# Changing a nanobody against archaeal ribosomal protein uS8

The target is small ribosomal subunit protein uS8, from Archaea: MQHDTLSDALSSINNAARQGKTHAMISPTSDLVKNVLIQLQQLGYIGVFELVEDGQGGKFKVEVKPQINECQPIKPNFAVGNDEFEKWAKRYLPAQGFGEILVTTSQGVMTHSKARKEDVGGKLLGYVY

The starting nanobody, numbered sequentially along its chain: QVQLVESGGGLVQPGGSLRLSCAASGSISRRSTMGWYRQAPGKQRELVAHILRKGAAKYADSVKGRFTISRDNAKNTVYLQMNSLKPEDTAVYYCNERRPPYLDDSGEYIEGYDSWGQGTQVTVSS

A model of the two together, with the target as the first chain:
Amino acid sequence: MQHDTLSDALSSINNAARQGKTHAMISPTSDLVKNVLIQLQQLGYIGVFELVEDGQGGKFKVEVKPQINECQPIKPNFAVGNDEFEKWAKRYLPAQGFGEILVTTSQGVMTHSKARKEDVGGKLLGYVY
Amino acid sequence: QVQLVESGGGLVQPGGSLRLSCAASGSISRRSTMGWYRQAPGKQRELVAHILRKGAAKYADSVKGRFTISRDNAKNTVYLQMNSLKPEDTAVYYCNERRPPYLDDSGEYIEGYDSWGQGTQVTVSS
């Protein structure tokens, strides 16, 4: 089966959090994965992450925070308008006010809350809470 | 789905305190939000507070600073400490478990659910 690099990254973070581990190793790397990690860091779900060179494109070593309840990809990566985010939040997030959906937009990777504020649509990547 | 049973409601004077309890019949899913909602006569049921398994909590603006939600995962019990009660807090209070939908390890879509208790009356009268 074909694997999505981002889906694997989000699943690795989720599994590490569920197991009580302090770090997850994520490979392969990509700009999309990096930009998602930046969002998770800004939201406080992960801590410091760094590129660890291994001669094969490197790995991200990611500090996983204990407050993660779930961190999951959304498949398929639905394209959504700037007025559709609330229905997708209701589908995946546990309740109003908890968590964020991660979205790739023409202005980069951001949360659905920011995408709505910036009045942009995009494609759904995953969610965290 | 588990069964939810509320207790701790009653009649109290303005400025008083009550502590509501919600006991679940079994283990609550790690994905679930537990919450308290209330419904006054003739009004829609509204969120009061909700809490994730790992303790993150959110409150309605009308109760911030006065109410505290907490949970004891070992006892499968959720609490609502209500301080500085006002006549506007008069309602039937319902415990809720919401487990969102998710994809399981095999990629199967698992439907979400809501479970509700029968409610407990809180009356704040001057």

All structures and effects on binding described here are computational predictions, not measurements.

## Trial 1: R31E, K54I and K58D

With R31E in CDR1 and K54I and K58D in CDR2, predicted binding is weaker, and the variant has no reliable pose. In the parent, here the starting design, R31 forms a salt bridge with target E70. Binder K54 hydrogen-bonds to the backbone of target P66 and I68, and K58 rests against target G97 and F98. Glutamate could repel E70, and isoleucine has no side-chain hydrogen-bond donor, but the effects cannot be separated.

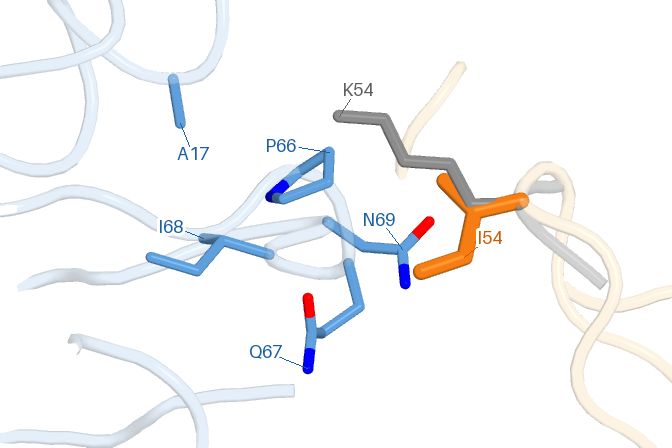
K54I near target P66, Q67, I68 and N69, with the variant overlaid on the parent's pose (old side chain gray, new one orange, target residues blue). Only one of the repeated predictions is pictured each time, with dashes for its possible hydrogen bonds; the discussion ignores those that don't recur across predictions.

## Trial 2: R30Y

R30Y in CDR1 is predicted to bind more weakly, again without a dependable pose. The parent's arginine lies against target R18, despite their like charges, and pairs with target E70. Tyrosine cannot form that salt bridge, which may explain the result.

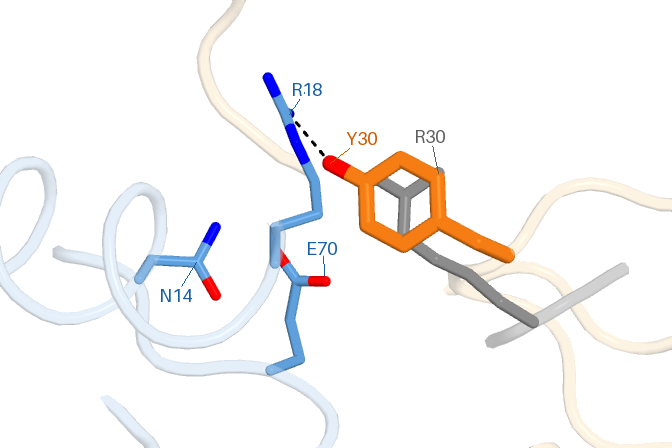
R30Y beside target N14, R18 and E70.

## Trial 3: A57K

Computed binding goes down with A57K in CDR2, and the binder's placement becomes uncertain. The alanine only grazes target F98, so its contacts do not explain the loss.

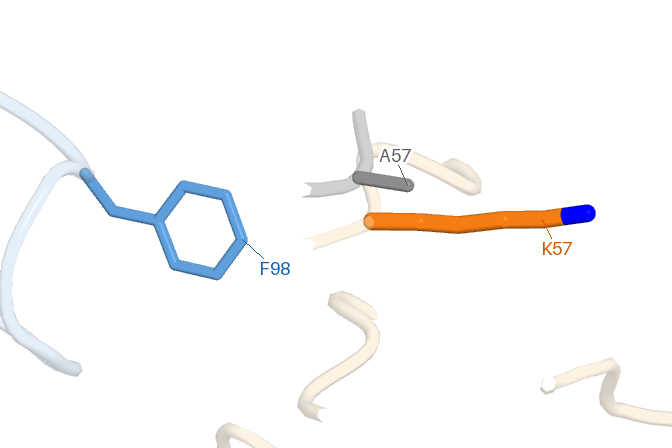
A57K and target F98.

## Trial 4: T33L

T33L in CDR1 brings a large predicted gain and becomes the parent. Threonine touches target A95 and F98, whereas leucine packs against P94 and F98. A longer, wholly nonpolar side chain plausibly suits these rings better.

Elsewhere, binder A56 meets target F98 and binder L103 meets target Y92. The hydrogen bond from binder Y109 moves to the backbone of target R91, while binder K54 and R98 lose bonds to the backbone of target I68 and K90, respectively.

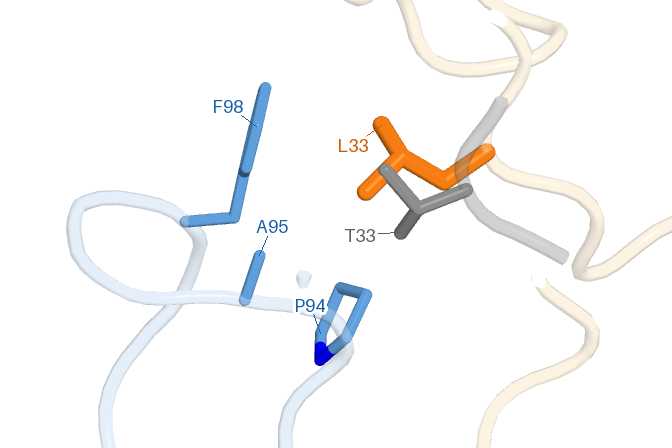
T33L among target P94, A95 and F98.

## Trial 5: K58T

Predicted binding is weaker with K58T in CDR2. Lysine lies along target G97 and F98, but threonine reaches only F98. The long hydrocarbon stem of lysine probably helps cover this loop.

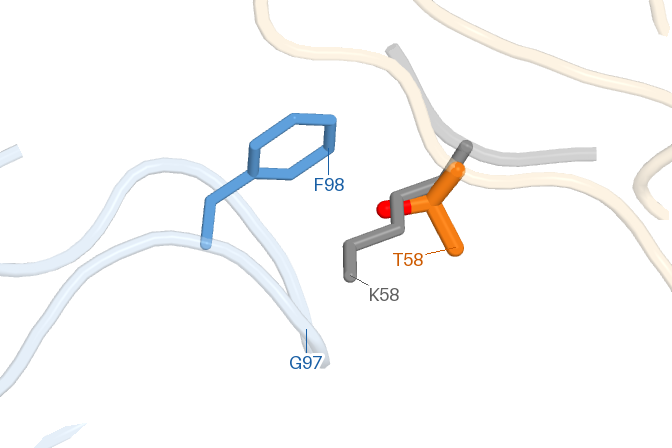
K58T next to target G97 and F98.

## Trial 6: R30D

R30D gives a predicted loss. The arginine's packing on target R18 and salt bridge to target E70 disappear, and aspartate makes no lasting contact. Binder R31 now sits near the like-charged R18, and binder K54 regains its bond to target I68.

An acid might seem a natural partner for R18, but aspartate is short and shares the charge of E70. As with tyrosine, giving up the arginine's contacts appears costly.

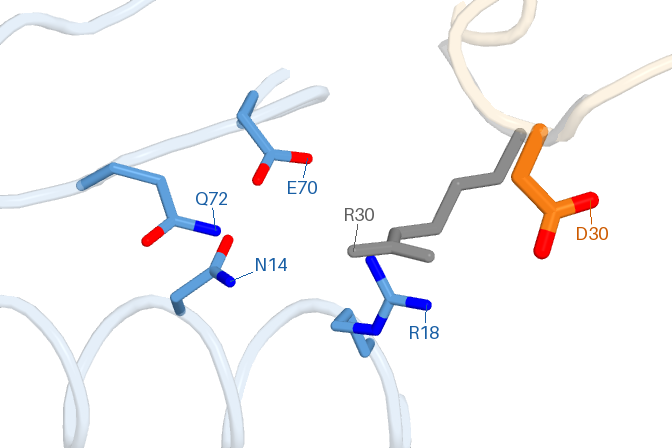
R30D with target N14, R18, E70 and Q72.

## Trial 7: R53W

The CDR2 variant R53W is predicted to bind more weakly. Both side chains merely brush target N69. However, the contacts that binder A56, L103 and Y109 gained with T33L vanish, suggesting that the bulky ring disturbs how the nanobody sits.

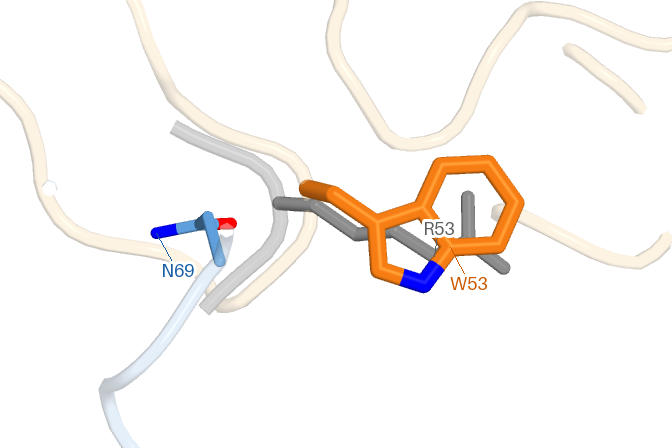
R53W near target N69.

## Trial 8: L52M, A56V and P100L

Computed binding goes down sharply with L52M and A56V in CDR2 and P100L in CDR3. Methionine keeps leucine's contacts with target N69, P94, F98 and Y129, and valine stays on F98. Binder L100 retains target P94 and adds Y129.

New hydrogen bonds to the target backbone also appear, although binder R31, K58 and P101 lose packing on target E70, G97 and R91, respectively. The contacts do not account for so large a drop. Crowding or the loss of proline's rigidity could contribute.

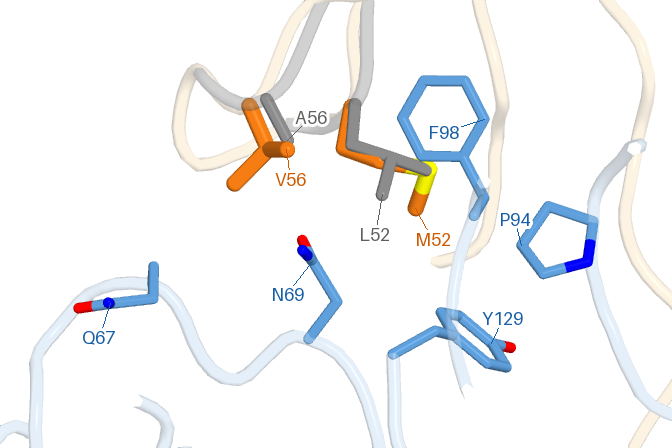
L52M and A56V with target Q67, N69, P94, F98 and Y129.

## Trial 9: R31A, A56G and P101L

Together, R31A, A56G and the CDR3 change P101L are predicted to bind more tightly, and all three pass into the new parent. Alanine 31 gives up the salt bridge to target E70 but packs against E70 and Y129. Glycine 56 largely withdraws from target F98. Leucine 101 keeps proline's contact with target R91 and adds Y92.

CDR3 also rearranges its contacts: L103 moves from target Y92 to Q72 and P73, and Y109 leaves target R91 and bonds to the backbone of P73. Better packing may outweigh the lost salt bridge, though no single change can take the credit.

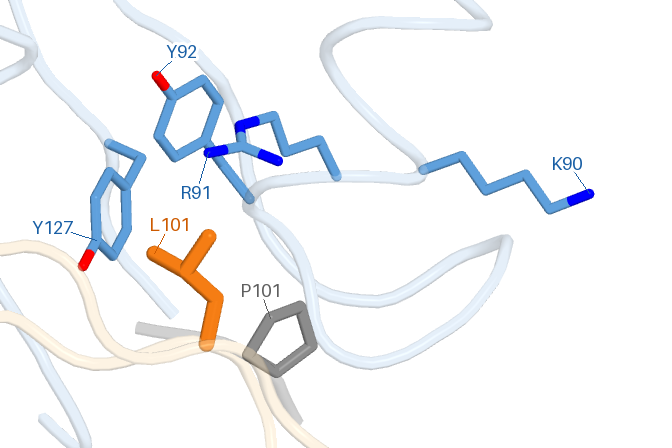
P101L beside target K90, R91, Y92 and Y127.

## Trial 10: A57T

A57T leads to weaker predicted binding. Threonine, like alanine, scarcely meets target F98. Neighboring binder K58 trades its packing on target G97 for a hydrogen bond to the backbone of Q96. Since lysine also fares worse than alanine here, a small residue may help CDR2 hold its shape.

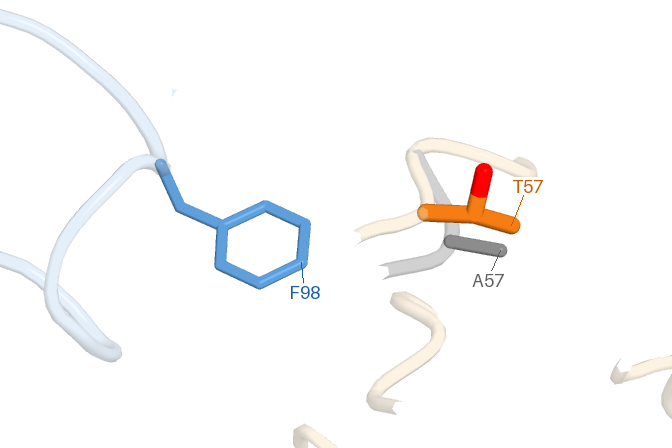
A57T and target F98.

## Trial 11: L33F

L33F causes a large predicted loss. Phenylalanine keeps leucine's contacts with target P94 and F98 and adds A95, but binder L52 comes away from target Y129. The rigid ring may be too bulky. Taken with T33L, this suggests a site that rewards a nonpolar side chain of moderate size.

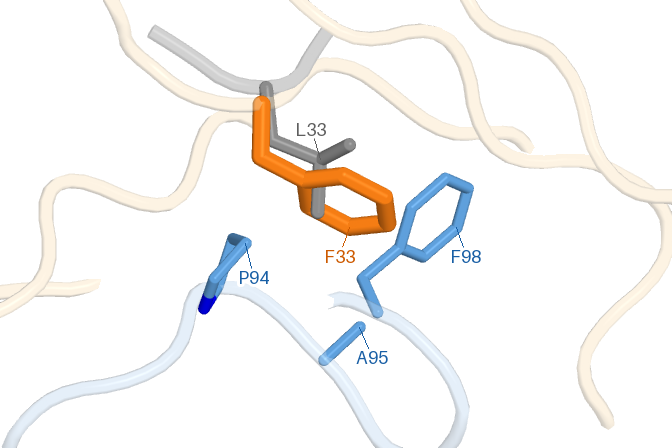
L33F among target P94, A95 and F98.

## Trial 12: Y109D

Computed binding falls with Y109D in CDR3. Tyrosine packs against target Y92 and hydrogen-bonds to the backbone of P73 and K75, while aspartate holds no stable contact. Binder L103 also loses target P73, though binder P100 picks up Y92. Aspartate probably lacks the reach and ring surface needed to span this site.

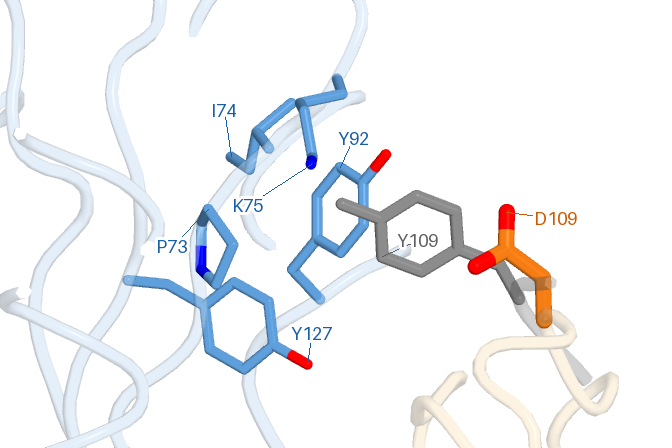
Y109D with target P73, I74, K75, Y92 and Y127.

## Trial 13: K54R, G56N and Y109T

The combination of K54R, G56N and Y109T is predicted to bind much more weakly. Arginine 54 reproduces lysine's contacts with target A17, Q67, I68 and N69. Asparagine 56 adds a hydrogen bond to target N69 and packing on F98. Threonine 109 loses the tyrosine's contacts, and binder L103 again leaves target P73. The resemblance to Y109D makes the missing tyrosine a likely contributor, but the CDR2 changes may share the cost.

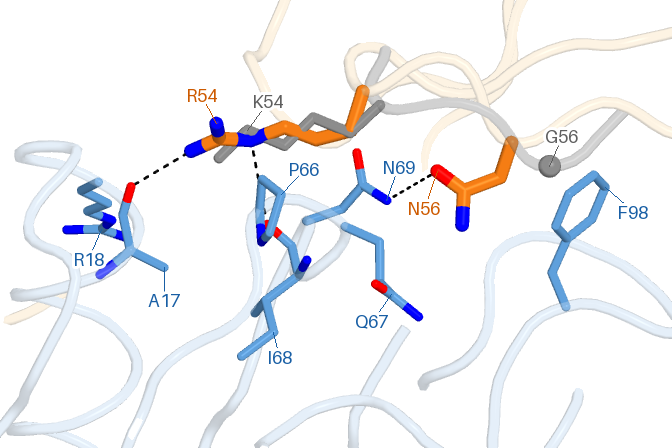
K54R and G56N with target A17, Q67, I68, N69 and F98.

## Trial 14: R98H

Predicted binding is much stronger with R98H in CDR3, and this variant becomes the parent. Arginine hydrogen-bonds to the backbone of target P94, whereas histidine packs against that proline. Binder R53 also gains a hydrogen bond to the backbone of target P66. A compact, mostly neutral ring may fit this nonpolar patch better than a long charged side chain, which is costly to shield from water.

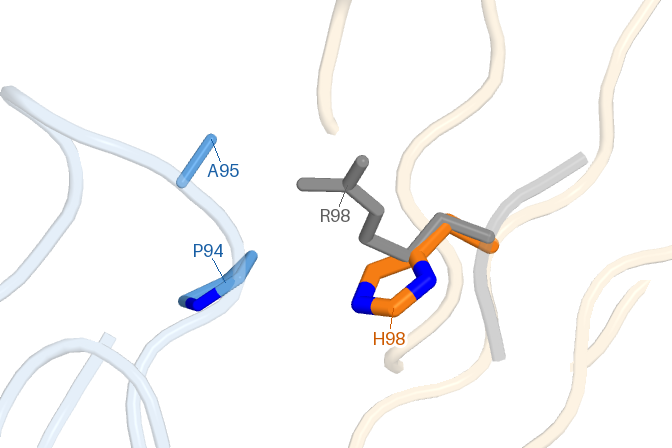
R98H next to target P94 and A95.

## Trial 15: R30N, G55S and Y102I

R30N, with G55S in CDR2 and Y102I in CDR3, yields a predicted loss. In this parent, R30 packs on target R18 and bonds to the backbone of I68 and N69, but asparagine only skims N69. Serine 55 swaps glycine's faint contact with target F98 for equally faint ones with Q67 and N69. Isoleucine 102 drops tyrosine's marginal contacts with target E70 and Y127.

Binder A31 loses target Y129, and binder R53 loses its bonds to target P66 and I68, while binder L52 and K54 gain contacts. Removing R30 may again matter, although this trial does not isolate it.

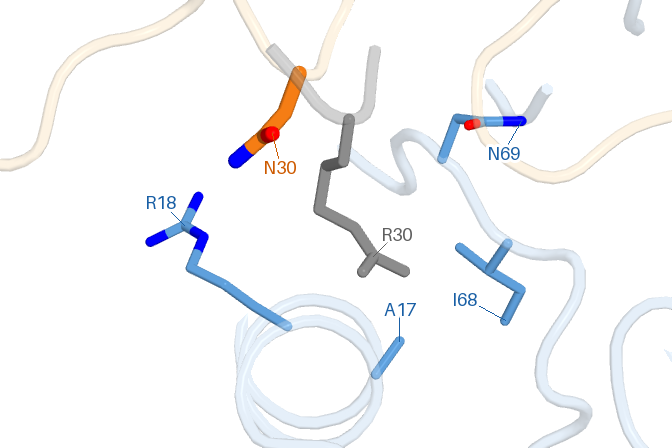
R30N near target A17, R18, I68 and N69.

## Trial 16: R30A, H50R and Y109G

Computed binding drops steeply with R30A, the CDR2 change H50R and Y109G, and no trustworthy pose emerges. The variant removes the side chains at 30 and 109 that bond to the target backbone, and puts a charge where binder H50 rests on target F98. Any of these could be responsible.

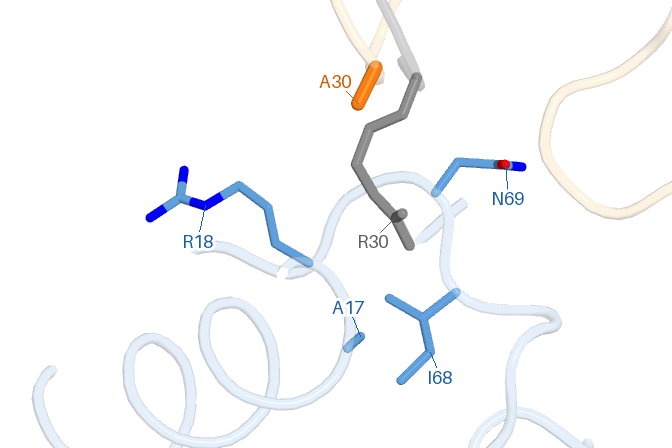
R30A near target A17, R18, I68 and N69, with the variant overlaid on the parent's pose.

## Trial 17: D105E

D105E in CDR3 leaves predicted binding essentially unchanged and is not kept. Aspartate only just reaches target R18, and glutamate makes no persistent contact, so this position seems peripheral.

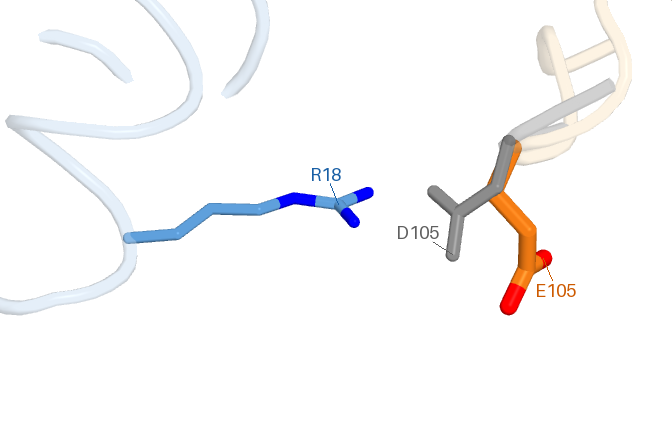
D105E and target R18.

## The final design

The best design comes from trial 14 and carries R31A, T33L, A56G, R98H and P101L. It is predicted to bind much more tightly than the starting nanobody, with a confidently modelled interface.

Its sequence is: QVQLVESGGGLVQPGGSLRLSCAASGSISRASLMGWYRQAPGKQRELVAHILRKGGAKYADSVKGRFTISRDNAKNTVYLQMNSLKPEDTAVYYCNEHRPLYLDDSGEYIEGYDSWGQGTQVTVSS

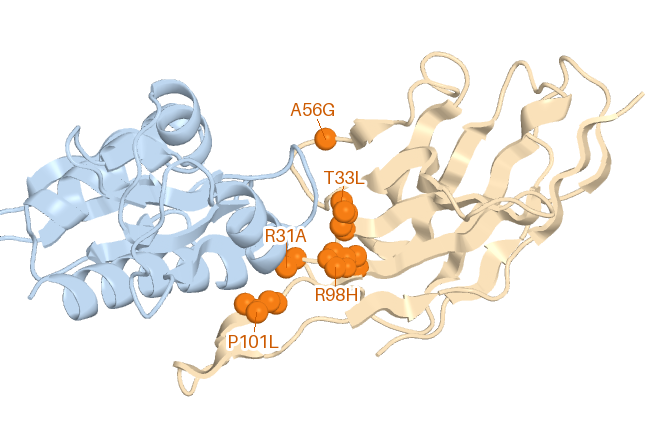
The final complex, with the target pale blue, the binder pale orange and the changed side chains as orange spheres.

## What this target wants from a binder

The predictions favor close, moderately sized packing on target P94, F98 and Y129. Leucine at binder position 33 and histidine at 98 have the clearest support, each giving a large predicted gain alone. Binder H50, L52 and P100 surround the same patch, and the long K58 covers target G97 and F98. A31, G56 and L101 are favored as a set.

Along target P66 to N69, the models favor long hydrogen-bond donors, with binder R30 and R53 reaching the backbone and K54 lying alongside. Around target P73, K75, R91 and Y92, they favor a tyrosine at binder 109 that both packs and hydrogen-bonds. Binder L101 and L103 add packing there, and binder E111 forms a salt bridge with R91.

The predictions argue against bulky rings at binder positions 33 and 53, enlarging A57, shortening K58, and replacing R30 or Y109. Extra contacts alone are a poor guide, since several variants gain them and are still predicted to bind more weakly.